The target was an antitoxin from Pseudomonadota: MSTVSLKDAKARLSAYVDEAIAGEFVTITRHGKPVAALVPLAAAEIARRALNRIRPSLTSHLQKFPGGEFERNSSPSRDVDL

The starting antibody Fv, numbered sequentially along each chain, was: VH: QVQLQESGPGLVKPSETLSLTCTVSGFDIYNSYLHWVRQAPGKGLEWLGVIYLGNLTAYNTPFTSRLTISVDTSKNQFSLKLSSVTAADTAVYYCARLSFPGEAHWGQGTLVTVSS VL: EIVLTQSPDFQSVTPKEKVTITCRASQSVLKLLHWYQQKPDQSPKLLIKHASKLLSGIPSRFSGSGSGTDFTLTINSLEAEDAATYYCQQMLRLPITFGQGTKLEIK

Predicted structure:
């Protein structure tokens, strides 16, 4: 697993994308703190499918409440976690 | 030394649930991408699904309503359950550890026959 | 879903000949394509990862090339023990998919 600053990721994005494609997870730091990662596409799909099962759309929950009308063009709220 | 071994009943009746266990050793089952793949007699390989970190699962589309993959880290085992089976589910079932950097370790496979 | 189509489906070959097997993807898989060998009653064995990287312990007569949608597995001088079915596999996107297989037999 590689760790790079946001500044270095900007400067060399193509190279770090190539590392991620080859299976290396690239952690991006901001001010020395990990904030995001570049990962293989299938790894992201696994994570996305798992999160969608656990955290139903916020739009779907709001549609259930009386007197509430909330809908965004087939783009429901994602996660409400931190 | 990495090892994977499938176990479970070789005969399952139609409409029942096919249940298999893969016992592993030589790697951290929690931090591995653990797959089930099957092969009908004389046919090619068909990916069924994957589990990662104990509960992050993804299933191949035809199986999303019938397939459950789970892991028991205390027993070094992960499992497959396929409900409502038919003769079309007759196959050799493989468990495998497949990583994105390209590591691949396969069990020996176990034949499951769906018959009355 | 990314469909992998192999060619040929079957080939009967003479030892020492060069064998070429192709795998075409319905959309780009970059270099995230693997080649497996499967002998009768055995599990698949990984030969080549990431299109061209030969695994340790695999004879050097095996090689792979390609990227994007067109990939090739080559056996430069076929040995009798190479009689098997060969599969390509992509790991770029879910679902993970395999080619339909290429069966090689010895004449």
């Amino acid at each position: 697993m590689s760790t790079v600053s946001l500044k270095d990721a900007k400067a060399r994005l193509s190279a770090y994308v190539d590392e991620a494609i080859a299976g290396e997870f690239v952690t991006i730091t901001r001010h020395g703190k990990p904030v995001a990662a570049l990962v293989p596409l299938a790894a992201a799909e696994i994570a996305r499918r798992a999160l969608n099962r656990i955290r139903p759309s916020l739009t779907s929950h709001l549609q259930k409440f009386p007197g509430g009308e909330f809908e965004r063009n087939s783009s429901p709220s994602r996660d409400v976690d931190l | 030394q990495v090892q994977l071994q499938e176990s479970g009943p070789g005969l399952v009746k139609p409409s029942e649930t096919l249940s298999l266990t893969c016992t592993v050793s030589g790697f951290d089952i929690y931090n591995s991408y653990l797959h089930w793949v099957r092969q009908a007699p004389g046919k090619g390989l068909e990916w069924l699904g994957v589990i990662y970190l104990g509960n992050l699962t993804a299933y191949n589309t035809p199986f999303t309503s019938r397939l459950t993959i789970s892991v028991d880290t205390s027993k070094n085992q992960f499992s497959l359950k396929l409900s409502s089976v038919t003769a079309a589910d007759t196959a050799v079932y493989y468990c495998a550890r497949l990583s994105f950097p390209g590591e691949a370790h396969w069990g020996q496979g176990t034949l499951v026959t769906v018959s009355s | 879903e990314i469909v992998l189509t192999q060619s040929p489906d079957f080939q009967s070959v003479t030892p020492k000949e060069k064998v070429t097997i192709t795998c075409r993807a319905s959309q780009s898989v970059l270099k995230l394509l693997h080649w497996y060998q499967q002998k009768p009653d055995q599990s698949p064995k990984l030969l080549i990862k990431h299109a061209s990287k030969l695994l340790s312990g695999i004879p050097s007569r095996f090689s792979g090339s390609g990227s994007g949608t067109d990939f090739t597995l080559t056996i430069n001088s076929l040995e009798a023990e190479d009689a098997a079915t060969y599969y390509c596999q992509q790991m770029l996107r879910l679902p993970i998919t395999f080619g339909q297989g290429t069966k090689l037999e010895i004449k």

All structures and outcomes described here were computed, and none was measured.

## Mutant 1

Heavy-chain phenylalanine 100, in CDR-H3, was changed to valine. Its contacts were unknown because the starting design could not be placed reliably on the target. Predicted affinity was lower, and the starting design remained the incumbent. The mutant's placement was also uncertain, leaving the loss unexplained.

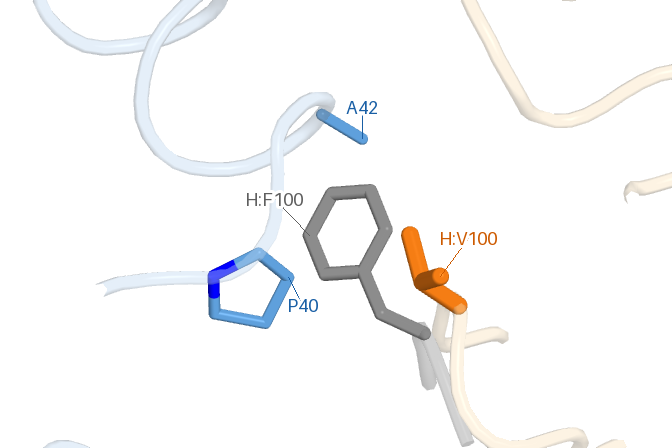
Heavy-chain phenylalanine 100 to valine is superposed near target Pro40 and Ala42, with the old side chain gray, the new one orange and target residues blue. Here and below, any dashes link polar atoms that lie close in one sampled model; the text counts only contacts that most of the models share.

## Mutant 2

Heavy-chain proline 101, also in CDR-H3 and without assignable contacts, was changed to glutamate. The substitution was predicted to be neutral and was not kept. The binding mode remained unresolved.

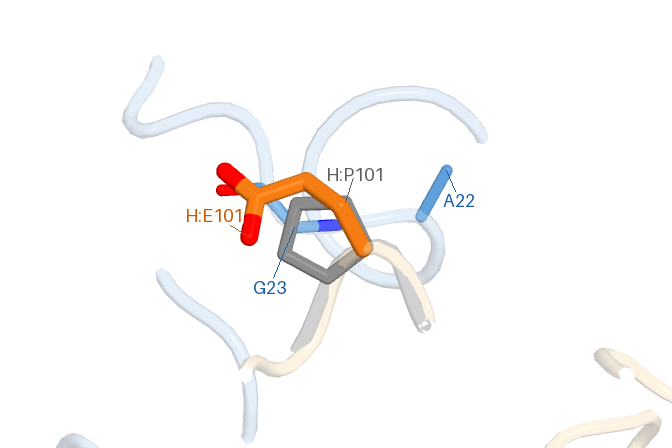
Heavy-chain proline 101 to glutamate is superposed near target Ala22 and Gly23.

## Mutant 3

In CDR-H2, heavy-chain threonine 57, whose contacts were likewise unknown, was changed to alanine. This mutant was a better predicted binder and became the incumbent. The complex now had a defined geometry, with the Ala57 backbone hydrogen-bonded to target Arg53. Removing a β-branched side chain may have let the loop settle against the target helix.

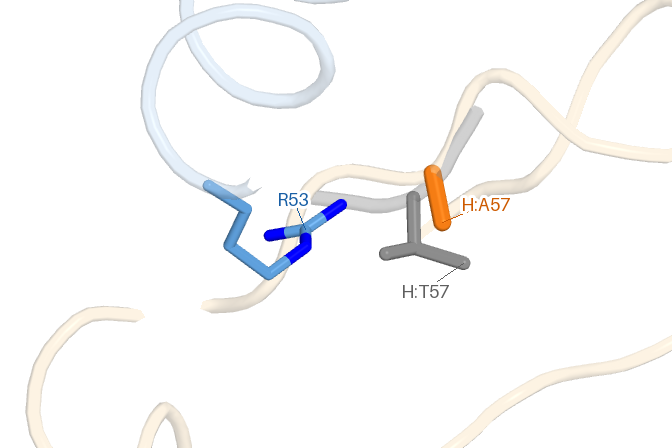
Heavy-chain threonine 57 to alanine is shown with target Arg53.

## Mutant 4

Heavy-chain tyrosine 59 to aspartate (CDR-H2) was combined with light-chain leucine 32 to tyrosine (CDR-L1). Tyr59 had rested against target Arg53 and made a backbone hydrogen bond to target Arg49, while Leu32 had touched target Ile21. The pair underperformed in silico and was dropped. No dependable complex emerged. Lost aromatic packing or crowding at Ile21 could have been responsible.

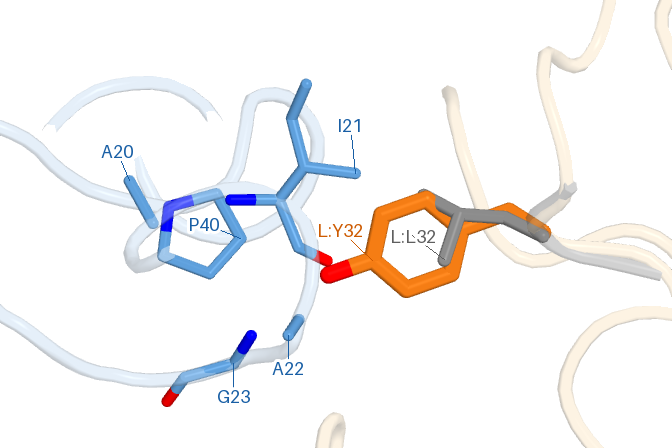
Light-chain leucine 32 to tyrosine is superposed near target Ala20, Ile21 and Ala22.

## Mutant 5

Heavy-chain leucine 56, a CDR-H2 residue lying against target Ala50, was changed to glutamate. A large predicted loss followed, and the incumbent stood. The mutant could not be positioned with confidence, possibly because a carboxylate is costly to desolvate against a nonpolar helix face.

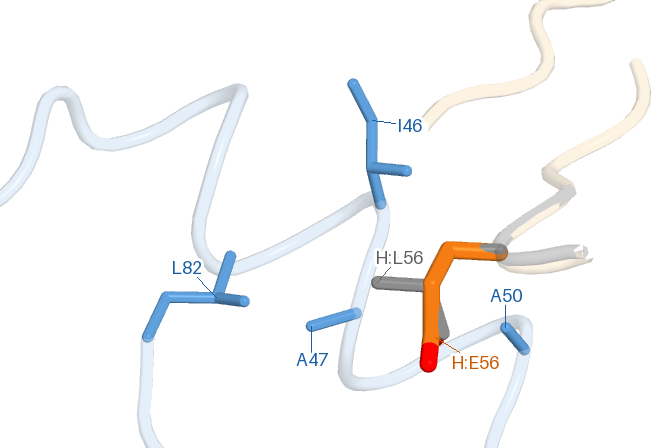
Heavy-chain leucine 56 to glutamate is superposed near target Ile46, Ala47 and Ala50.

## Mutant 6

In CDR-L3, light-chain leucine 94 was changed to tyrosine. The leucine had nestled among target Ala42, Glu45, Ile46 and Arg49, with backbone hydrogen bonds to Glu45 and Arg49. Predicted affinity was much lower, so leucine stayed. New contacts could not be assigned, but the ring was plausibly too bulky for this site.

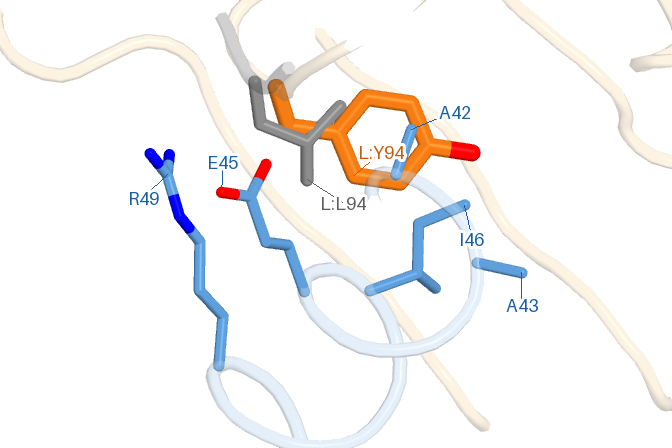
Light-chain leucine 94 to tyrosine is superposed near target Ala42, Glu45, Ile46 and Arg49.

## Mutant 7

Heavy-chain tyrosine 59, which contacted target Arg49 and Arg53, was changed to phenylalanine. Predicted affinity was essentially unchanged, and tyrosine was retained. Phe59 preserved the backbone hydrogen bond to Arg49 but lost the Arg53 packing, while light-chain His50 gained contact with target Ala22. The hydroxyl therefore seemed dispensable.

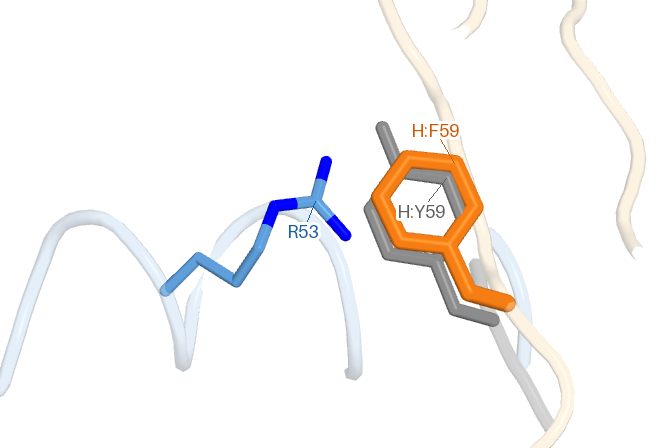
Heavy-chain tyrosine 59 to phenylalanine is shown with target Arg53.

## Mutant 8

Heavy-chain leucine 56, the partner of target Ala50, was changed to arginine. The mutant was a far poorer predicted binder and was discarded. Its placement was unreliable. Since both charges had fared badly here, the position probably needed a nonpolar side chain.

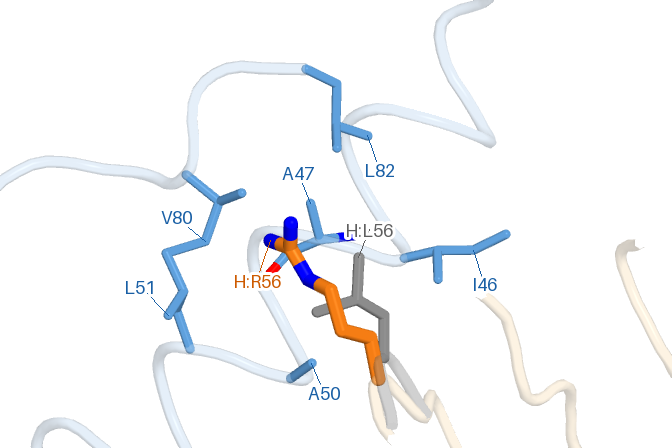
Heavy-chain leucine 56 to arginine is superposed near target Ala47, Ala50 and Leu51.

## Mutant 9

Heavy-chain phenylalanine 100 was changed to isoleucine. In the incumbent, its ring covered target Pro40, Ala42 and Ala43. The substitution was predicted to be deleterious and was not adopted. Contacts were unresolved, but isoleucine, like valine, may have been too small and branched to span this patch at the start of the helix.

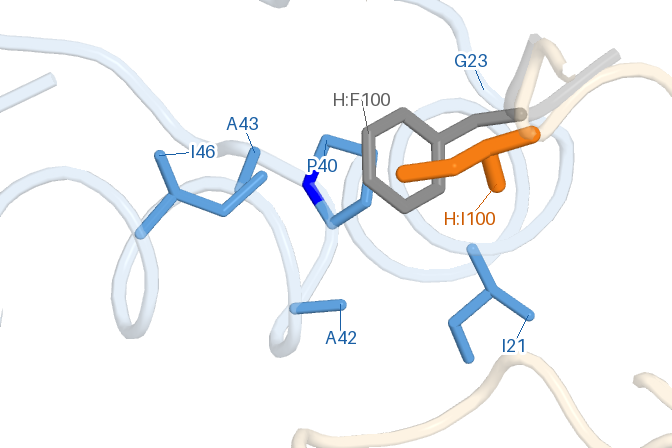
Heavy-chain phenylalanine 100 to isoleucine is superposed near target Pro40, Ala42 and Ala43.

## Mutant 10

Light-chain proline 95, a CDR-L3 residue that only grazed target Arg49, was changed to serine. The result was a predicted gain, and the mutant became the incumbent. Serine touched Arg49 just as lightly, so the contacts did not explain the difference.

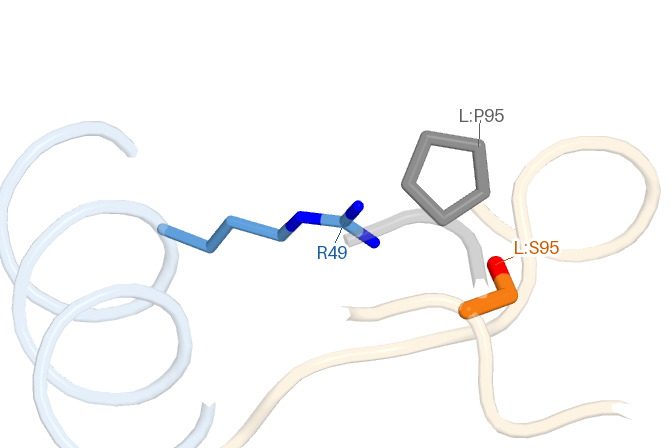
Light-chain proline 95 to serine is shown with target Arg49.

## Mutant 11

Two heavy-chain substitutions were paired: glycine 54 to serine (CDR-H2) and proline 101 to lysine. Gly54 had made no persistent contact, whereas Pro101 had lain against target Gly23. The mutant outperformed the incumbent in silico, and both substitutions were carried forward. Ser54 also lacked a persistent contact, but Lys101 touched target Gly23 and Glu24 and formed a salt bridge with the latter. Charge pairing with this loop was a plausible cause, consistent with glutamate bringing no gain at position 101, although neither substitution was tested alone.

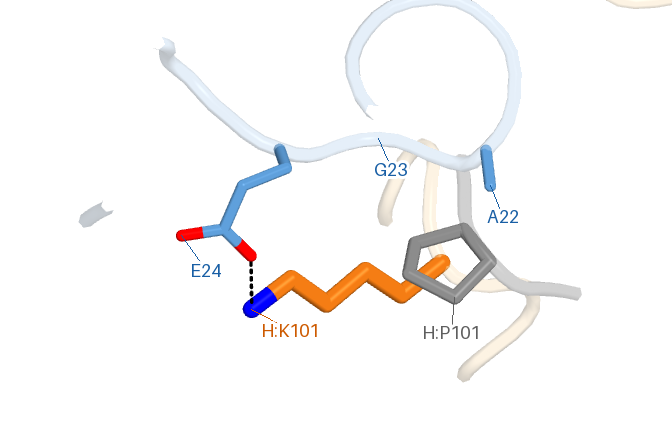
Heavy-chain proline 101 to lysine is shown with target Ala22, Gly23 and Glu24.

## Mutant 12

Heavy-chain lysine 101 to glutamine accompanied light-chain arginine 93 to methionine (CDR-L3). Lys101 had touched target Gly23 and paired with Glu24, while Arg93 had touched target Leu41 and formed a salt bridge with Glu45. Predicted affinity was far lower, and both basic residues were kept. No trustworthy complex was obtained. Removing the charges opposite the glutamates probably mattered, though their shares could not be separated.

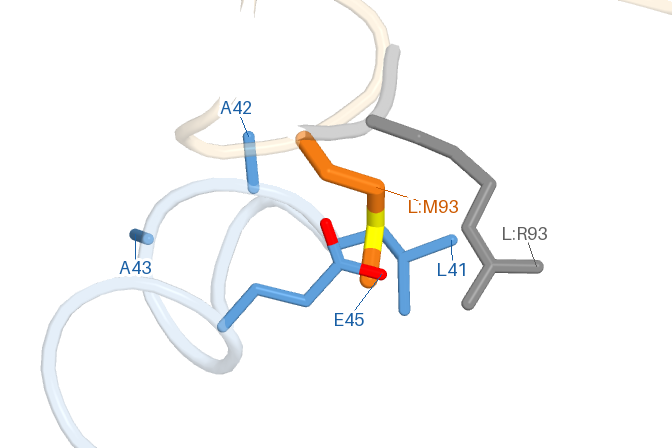
Light-chain arginine 93 to methionine is superposed near target Leu41 and Glu45.

## Mutant 13

Heavy-chain valine 50 to leucine (CDR-H2) was combined with light-chain leucine 94 to methionine. Both original residues had contacted target Ile46, and Leu94 had also engaged target Glu45 and Arg49. The pair greatly underperformed in silico and was set aside. Its contacts were indeterminate. Both replacements were hydrophobic, suggesting that shape mattered at one or both positions.

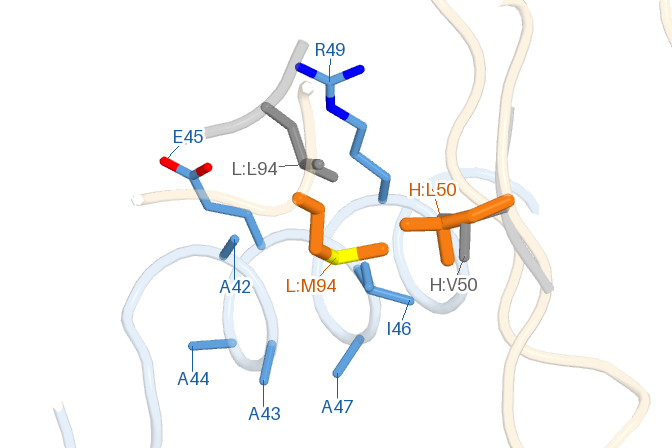
Heavy-chain valine 50 to leucine and light-chain leucine 94 to methionine are superposed near target Glu45, Ile46 and Arg49.

## Mutant 14

In CDR-H1, heavy-chain asparagine 31, which had no stable target contact, was changed to serine. This was predicted to be strongly deleterious, and asparagine remained. The binding mode became uncertain, and direct contacts offered no explanation.

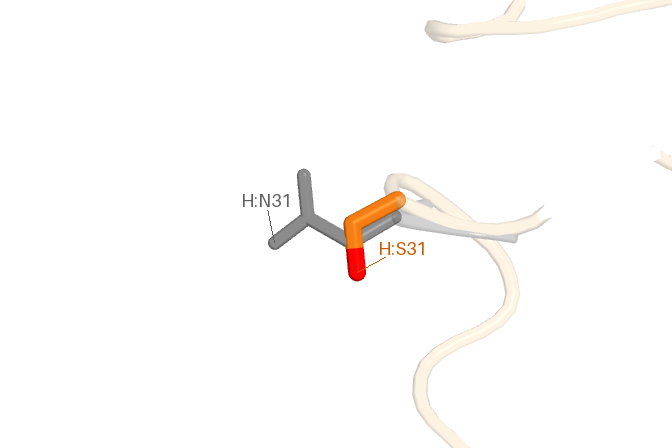
Heavy-chain asparagine 31 to serine is superposed, with no target residue near enough to draw.

## Mutant 15

Light-chain histidine 50 to tyrosine (CDR-L2) was paired with light-chain leucine 94 to glutamine. His50 had touched target Ala22, and Leu94 had lain against target Glu45, Ile46 and Arg49. The predicted loss was large, leaving the incumbent in place. The mutant had no well-defined orientation on the target. A polar amide beside Ile46, a larger ring beside Ala22, or both may have disturbed the fit.

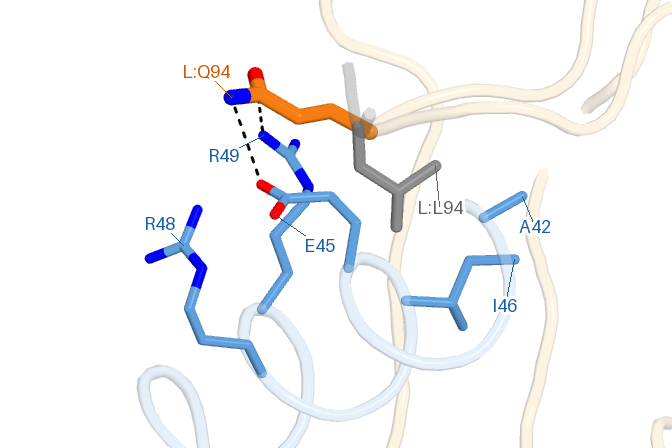
Light-chain leucine 94 to glutamine is shown with target Glu45, Ile46 and Arg49.

## Mutant 16

Heavy-chain asparagine 55, in CDR-H2 and in marginal contact with target Arg53, was changed to leucine. The substitution was predicted to be neutral and was not carried forward. Leucine also only brushed Arg53, suggesting a peripheral position.

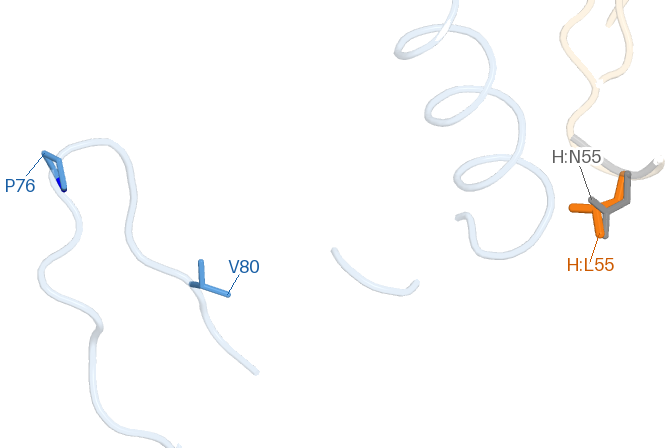
Heavy-chain asparagine 55 to leucine is shown with target Pro76 and Val80.

## Mutant 17

Heavy-chain tyrosine 33, a CDR-H1 residue touching target Ile46, was changed to phenylalanine. Predicted affinity was higher, making this mutant the incumbent. Phe33 kept the Ile46 contact and reached target Phe25, while heavy-chain Phe100 gained contact with target Gly23. Losing the hydroxyl probably let the ring sit more snugly in a nonpolar patch.

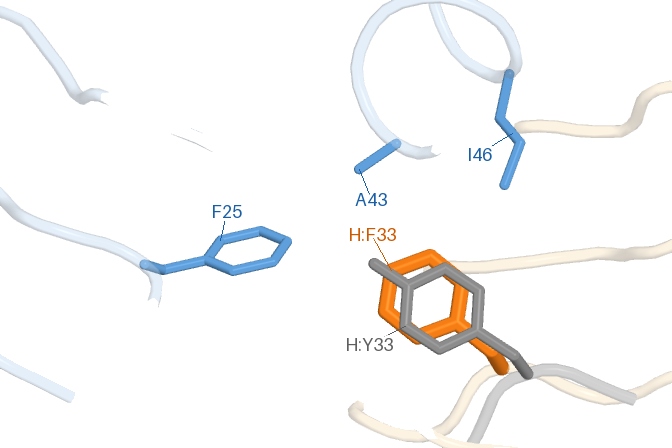
Heavy-chain tyrosine 33 to phenylalanine is shown with target Phe25, Ala43 and Ile46.

## Mutant 18

In CDR-H2, heavy-chain valine 50 to threonine was combined with heavy-chain alanine 58 to isoleucine. Both original residues had touched target Ile46, and Ala58 had also met target Arg49. The mutant was a much poorer predicted binder, and neither substitution was kept. The complex could not be modelled reliably. Added polarity at position 50 or added bulk at position 58 may have disrupted packing around Ile46.

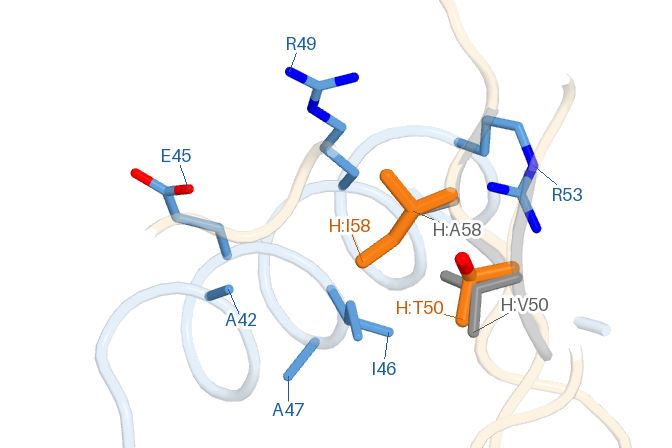
Heavy-chain valine 50 to threonine and alanine 58 to isoleucine are superposed near target Ile46 and Arg49.

## Final design and target preferences

Mutant 17 was the best design overall: VH: QVQLQESGPGLVKPSETLSLTCTVSGFDIYNSFLHWVRQAPGKGLEWLGVIYLSNLAAYNTPFTSRLTISVDTSKNQFSLKLSSVTAADTAVYYCARLSFKGEAHWGQGTLVTVSS VL: EIVLTQSPDFQSVTPKEKVTITCRASQSVLKLLHWYQQKPDQSPKLLIKHASKLLSGIPSRFSGSGSGTDFTLTINSLEAEDAATYYCQQMLRLSITFGQGTKLEIK

It carried heavy-chain Phe33, Ser54, Ala57 and Lys101 and light-chain Ser95. Its predicted affinity was far higher than that of the starting design, and its interface was modelled with moderate confidence.

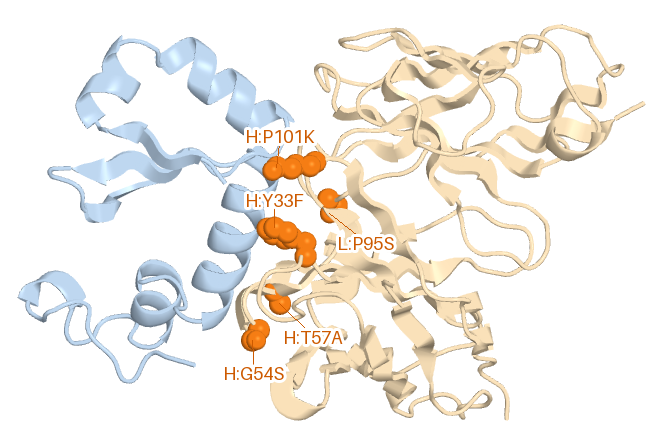
The final complex is shown with the target pale blue, the binder pale orange and side chains differing from the start as orange spheres.

The predictions favored closely fitted nonpolar side chains along the target helix bearing Ile46. Heavy-chain Phe33, Val50 and Ala58 and light-chain Leu94 surrounded that residue, heavy-chain Leu56 met target Ala50, and the ring of heavy-chain Phe100 covered the start of the helix. Light-chain Leu30, Leu32 and His50 extended the packing to target Ile21 and Ala22.

Backbone hydrogen bonds linked heavy-chain Ala57 and Tyr59 to target Arg53 and Arg49, respectively, light-chain Leu92 to target Ala42, and light-chain Leu94 to target Glu45 and Arg49. Positive charges at heavy-chain 101 and light-chain 93, opposite target Glu24 and Glu45, also appeared favorable, although the evidence came from paired substitutions. Alanine was preferred to threonine at heavy-chain 57, and serine to proline at light-chain 95.

The predictions disfavored charge at heavy-chain 56, β-branched residues at heavy-chain 100, a ring hydroxyl at heavy-chain 33, tyrosine at light-chain 94, and the paired changes in shape or polarity around target Ile46. They also favored keeping heavy-chain Asn31, despite its lack of a stable target contact.